Fitting a minibinder to a YciI family protein

How does a small protein grip a surface where oily and charged groups lie side by side? The site on this YciI family protein from Amycolatopsis is mostly helical, with leucine, valine and methionine set among glutamates and arginines. Covering nonpolar groups is generally favorable, but taking water away from a charge is costly unless a partner replaces it.

The target sequence is: MWYLTIQRWTGDRQKALSELVEDHLAWMAEQLRAGNVLLAGPSADMELGIVVFRAENQAEADELCRADPFVAAGYREFDLIAWDVHQLFGVNASRLPPRTGNSTGPGS

The starting binder, 86 residues long, is: SMKAIILRLLDRAEQLADALDGDFGKKAKKLIKKAKKFFKKTNGKDAKKFKKILRDGAQEVYDALDEDDTTGLQIMQAIYFLISVA

Predicted complex (target, then binder):
């Protein structure tokens, strides 16, 4: 299942960056290595973190988000939306890991 | 300060790149050193050109990345972060 997460600063951003930015980047790098991330980046106004990732269920998705050091330390909060993605047109990213037995076809 | 955070992240990214063997590590270190030298020379006062240096070089570094390399992924995340906040 795909999950859209929207992350907002609820604490002191500059303090969070000063204390935790390397830990946050390491956390994101591990999600990327593990093939958990489809899309990631900030909103254009830089106020939101936006990630589309996959998990087995909502409890796993929630645990992944809570493991973000910014969230764990109380500097960020997140919304989590289970997203039933029907169309993946133009997602021809050569960097997406292959999935065995879960390939999507037209009209999934 | 944001300047101190940027300098610390540049130093950390360089340290991580120094630990990697091969083409990615060399390219990453070269880009990070160039960006750090520019940032120090301008005392952080030319954010647009600092971002341009990183953005212009980021693709070549990314192309050398082994996607199973967590350290390399962390370096790329630092580069993208610097582009977004500088």
């Amino acid at each position: 299942m795909w999950y859209l997460t929207i992350q907002r600063w609820t604490g002191d951003r500059q303090k969070a960056l000063s204390e935790l930015v390397e830990d946050h980047l390491a956390w994101m790098a591990e999600q990327l290595r593990a093939g958990n991330v489809l899309l990631a980046g900030p909103s254009a106004d830089m106020e939101l973190g936006i990630v589309v990732f996959r998990a087995e269920n909502q409890a796993e998705a929630d645990e992944l988000c809570r493991a973000d050091p910014f969230v764990a330390a109380g500097y960020r909060e997140f919304d989590l939306i289970a997203w039933d993605v029907h169309q993946l047109f133009g997602v021809n990213a050569s960097r997406l890991p292959p999935r065995t037995g879960n390939s999507t076809g037209p009209g999934s | 300060s944001m300047k101190a955070i940027i300098l610390r992240l540049l130093d950390r990214a360089e340290q991580l790149a120094d630990a990697l063997d091969g083409d990615f590590g060399k390219k990453a270190k070269k880009l990070i050193k160039k960006a750090k030298k520019f940032f120090k020379k301008t005392n952080g006062k030319d954010a647009k050109k600092f971002k341009k240096i990183l953005r212009d070089g980021a693709q070549e570094v990314y192309d050398a990345l082994d996607e199973d390399d967590t350290t390399g992924l962390q370096i790329m995340q630092a580069i993208y972060f610097l582009i977004s906040v500088a």

All structures and binding outcomes here are computational estimates, and none has been measured.

At the start, binder helix 1 rests I5 against target L17 and S18, while R8 hydrogen-bonds to their backbone and forms a salt bridge with target E22. Binder helix 4 presents L73, Q74, Q77, F81 and S84, and Y62 on helix 3 meets target R95. Every mutation is in the binder, and each mutant is made from and compared with the baseline, the best design so far.

What do T70->D, L73->Q and S84->N do on helix 4? The predicted effect is negative. In the baseline, L73 lies against target A29, L32 and R33, S84 meets target M46, and T70 grazes the area around target E30. The mutant cannot be placed reliably. Making position 73 polar or bringing an acid near E30 might hurt, but neither is tested alone.

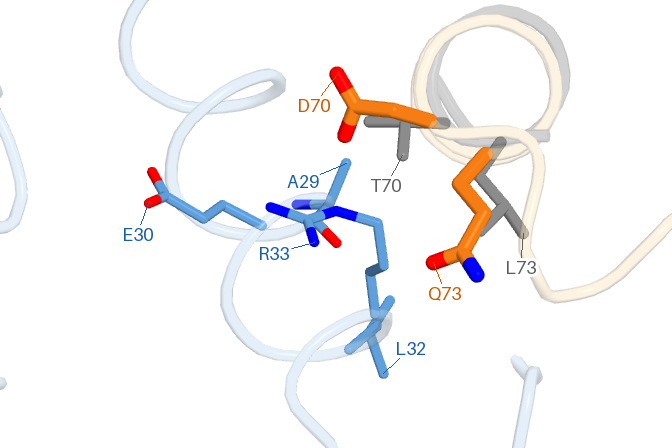
L73->Q and T70->D are shown by target A29, E30, L32 and R33, with old side chains gray, new ones orange and target residues blue. In every panel, a dashed line is a polar contact in that particular model; some don't hold up in repeat predictions, and the text doesn't count them.

How do K3->N, Y62->H and D68->N fare? Predicted binding is about the same, and the baseline stays. Histidine gives up the tyrosine's contact with target R95, position 3 has no steady contact either way, and loop position 68 still brushes target R33. The tyrosine contact therefore seems dispensable.

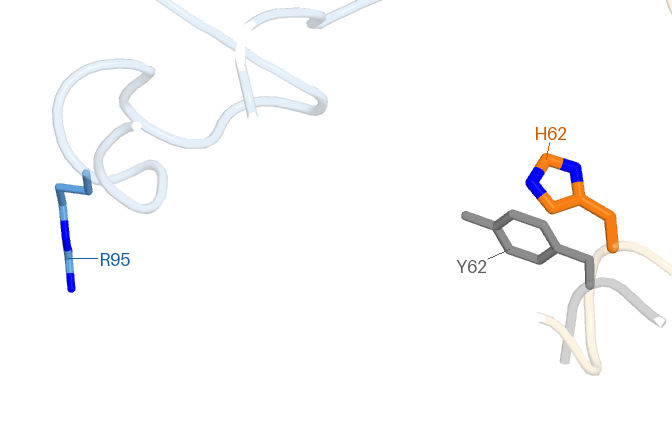
Y62->H is shown with target R95.

What about M2->R alone, at the start of helix 1? It underperforms in silico. Methionine only skims target Q14 and L17, and the mutant has no dependable placement, so the contacts leave the loss unexplained.

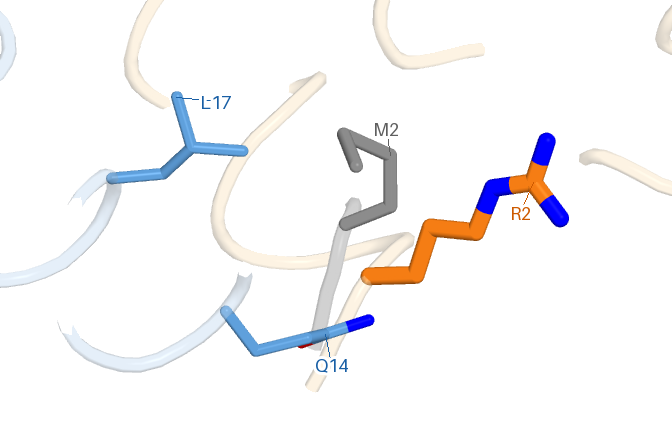
M2->R is shown with target Q14 and L17.

What follows from L9->F with D68->S? The pair is predicted to destabilize the complex. L9 on helix 1 lightly touches target E22 and L25, as D68 does target R33. A bulky ring may fit poorly at position 9, though the mutant's position is too uncertain to confirm this.

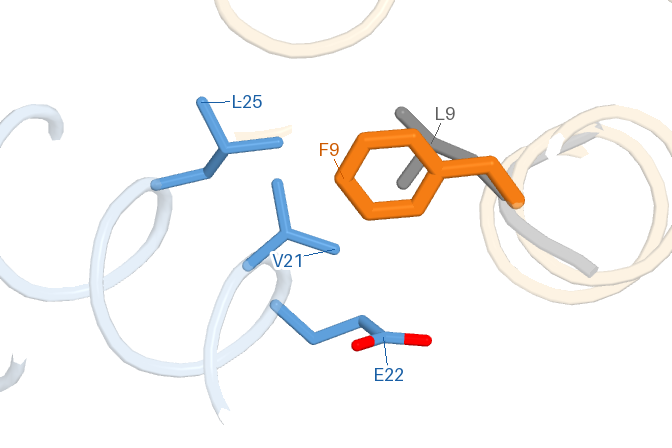
L9->F is laid onto the earlier design's pose, beside target V21, E22 and L25.

What happens with Q77->L on helix 4? The modelled interface improves greatly, and this mutant becomes the baseline. Glutamine holds a polar amide against target L25, M28 and L32. Leucine keeps those neighbors and adds target A29, while binder R12 settles against target E22. The likely reason is that leucine covers this oily patch without the cost of burying an amide that has few hydrogen-bond partners.

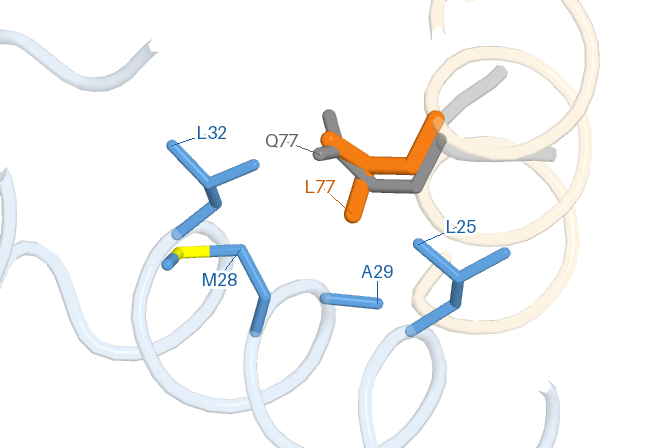
Q77->L is shown among target L25, M28, A29 and L32.

How does Y62->N with L73->F compare? It is predicted to bind much more weakly. Position 62 has no steady contact before or after, and phenylalanine meets the same target A29, L32 and R33 as leucine. Elsewhere, binder M2 gains target L17, but R12 and Q74 lose their packing against target E22 and L25, respectively. The larger ring may nudge the helices out of place.

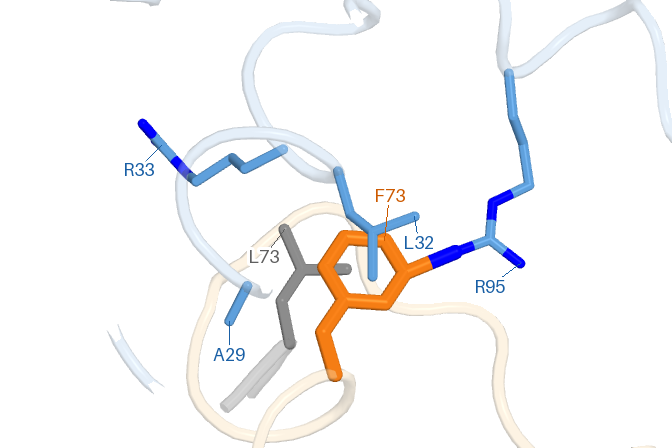
L73->F is shown with target A29, L32, R33 and R95.

What do I5->L and R12->N do on helix 1? The predicted effect is strongly negative. The baseline has I5 against target L17 and S18 and R12 against target E22, whereas no trustworthy arrangement emerges for the mutant. Altered branching at 5, lost reach and charge at 12, or both could be responsible.

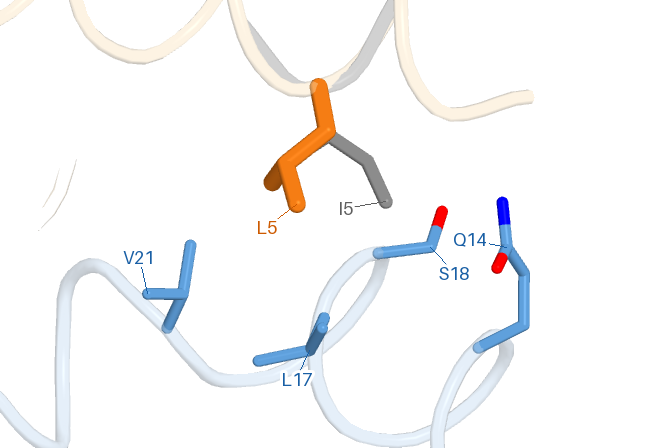
I5->L is laid onto the earlier design's pose, beside target Q14, L17, S18 and V21.

What about Y62->Q with L73->I? This mutant outperforms the baseline in silico, and both mutations are carried forward. Position 62 still lacks a steady contact, and isoleucine keeps target A29, L32 and R33. Its branch near the backbone may fit that surface better, but the unchanged contacts do not settle which mutation helps.

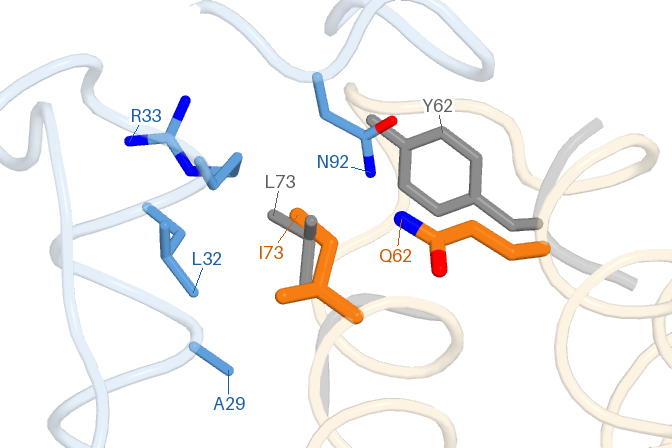
L73->I and Y62->Q are shown with target A29, L32, R33 and N92.

What comes of A19->G, R55->Q and A78->T, on helices 1, 3 and 4? They are predicted to stabilize the complex, and all three join the baseline. Positions 19 and 55 make no lasting target contact, and 78 only grazes target L25 in either form. Binder T70 gains packing against target E30, while R12 loses a salt bridge to target E22 and L77 loses target L25. These mixed shifts do not explain the gain.

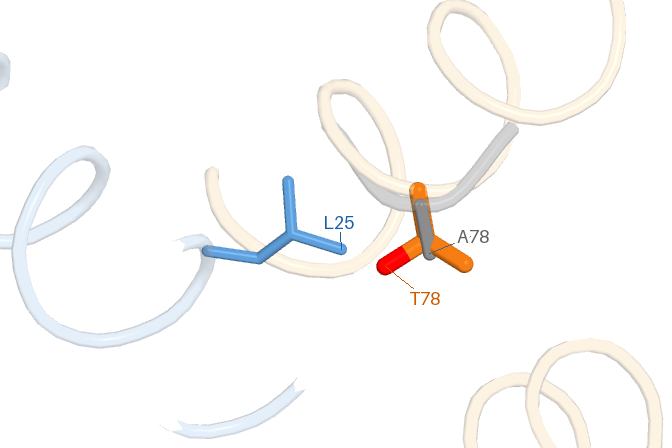
A78->T is shown with target L25.

What does R12->Y do by itself? The modelled interface deteriorates sharply. Tyrosine still lies against target E22. Binder L9 gains that same glutamate and Q74 gains target A29, while T70 loses target E30. A flexible, positive side chain probably suits the acidic E22 better than a neutral ring does, even without a steady salt bridge.

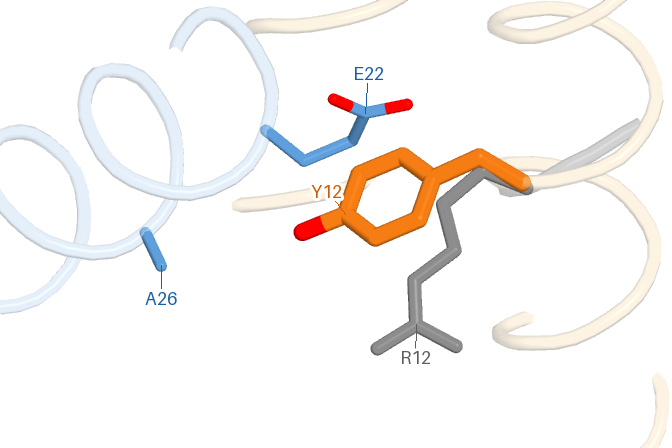
R12->Y is shown with target E22 and A26.

How does D68->E fare in the loop before helix 4? The predicted effect is neutral, and the mutation is not kept. Either acid only brushes target R33, so the extra length seems to add nothing.

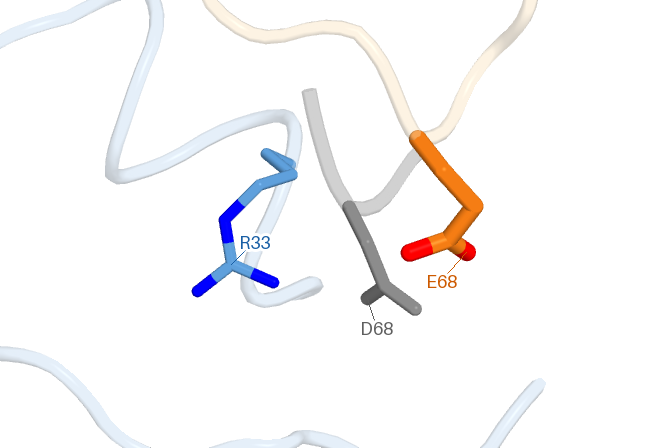
D68->E is shown with target R33.

And E67->Q, next door? It performs about like the baseline in silico and is also left behind. Both side chains make only glancing contact with target R33, suggesting that this charge contributes little.

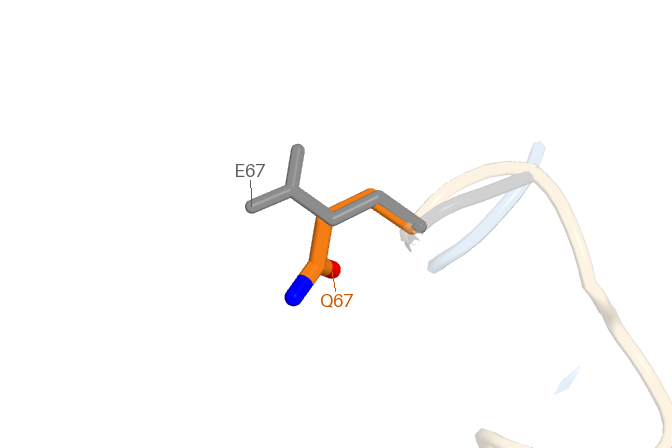
E67->Q is shown with no target residue near enough to draw.

What happens with L9->T and E67->T? Predicted binding hardly changes, so the baseline stands. Threonine at 9 loosens leucine's contact with target V21, and position 67 still skims target R33. Binder R8 loses its hydrogen bond to target L17 and its salt bridge to target E22, but R12 forms a bridge to E22 and F81 gains target L25. These exchanges may cancel out.

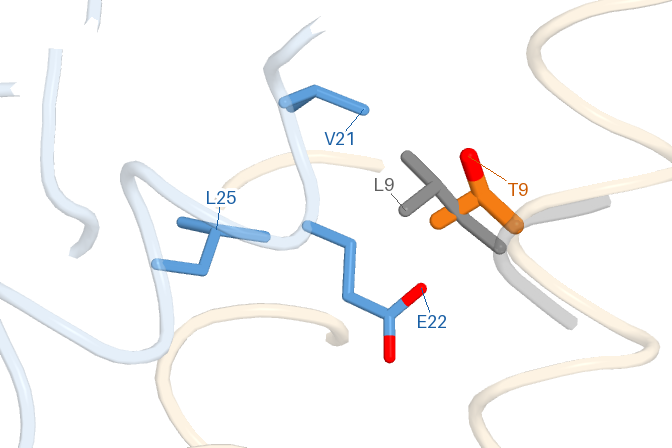
L9->T is shown with target V21, E22 and L25.

What do M2->H, R8->Q and F81->W do together? The mutant is predicted to bind far more weakly. Glutamine loses arginine's backbone hydrogen bonds to target L17 and S18 and its salt bridge to E22, and histidine loses methionine's faint contacts. Tryptophan meets target M28 and L32 in place of phenylalanine's L17 and V21. The binder shifts, and its I5 leaves target S18. Both the lost polar anchor and the larger ring are plausible causes.

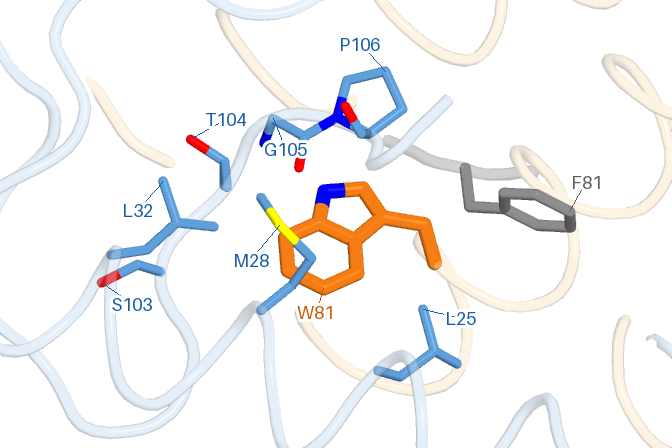
F81->W is shown with target L25, M28, L32 and S103 through P106.

How do L9->M and Q74->I compare? They underperform by a wide margin in silico. Methionine keeps target V21, while position 74 moves from target L25 and A26 to A26 and A29. Binder T70 loses target A29 and E30, although M2 and I5 gain contacts around target Q14. Isoleucine may disturb the seating of helix 4, but its effect cannot be separated from methionine's.

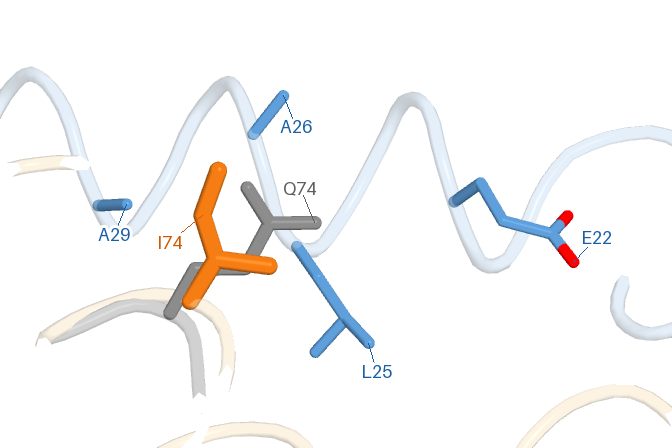
Q74->I is shown with target E22, L25, A26 and A29.

What results from R12->Q, E67->R and L77->I? The modelled interface deteriorates. Glutamine stays against target E22 without a positive charge, and arginine at 67 merely grazes target R33 and G35. Position 77 trades target L32 for L25, binder L9 gains target E22, and T70 loses target E30. The lost charge fits the other results at position 12, though the new shape at 77 could also matter.

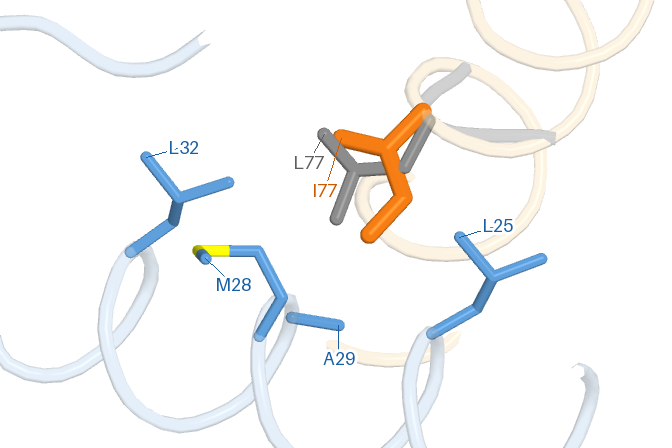
L77->I is shown with target L25, M28, A29 and L32.

The best design overall carries A19->G, R55->Q, Y62->Q, L73->I, Q77->L and A78->T. Its interface is modelled with confidence, and it is predicted to bind much more tightly than the starting binder.

Its sequence is: SMKAIILRLLDRAEQLADGLDGDFGKKAKKLIKKAKKFFKKTNGKDAKKFKKILQDGAQEVQDALDEDDTTGIQIMLTIYFLISVA

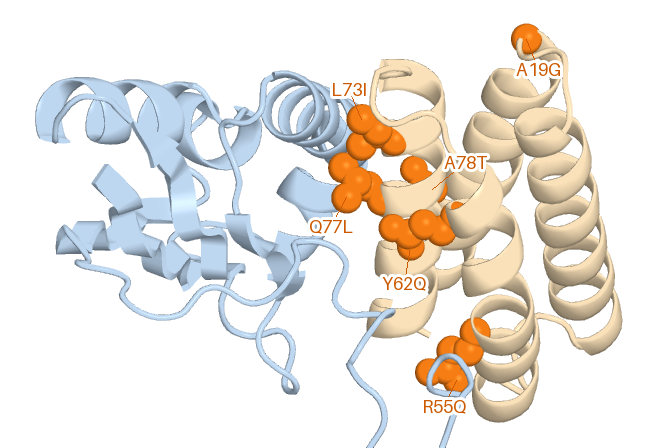
The whole final complex is shown with the target pale blue, the binder pale orange and the side chains that differ from the start as orange spheres.

The predictions favor a binder whose helix 4 covers the target's nonpolar patch with medium-sized aliphatic side chains. Leucine at 77, against target M28, A29 and L32, has the clearest support. Isoleucine at 73 is favored in combination with Q62, whereas mutants with glutamine or phenylalanine at 73 fare worse. Along the same helix, T70 meets target A29 and E30, Q74 meets L25 and A26, F81 covers L17 and V21, and S84 meets M46.

On helix 1, the predictions favor keeping I5 against target L17 and S18, and arginine at both 8 and 12 beside target E22, with R8 also bonding to the target backbone. Binder Q59, Q62 and D63 reach target S94, N92 and R95 in the final model, though their individual value is untested. Loop positions 67 and 68 appear to offer little. The changes to avoid are removing either arginine, returning an amide to position 77, and assuming that a larger or oilier side chain will fit better, since every mutant that introduces phenylalanine, tyrosine or tryptophan is predicted to bind more weakly.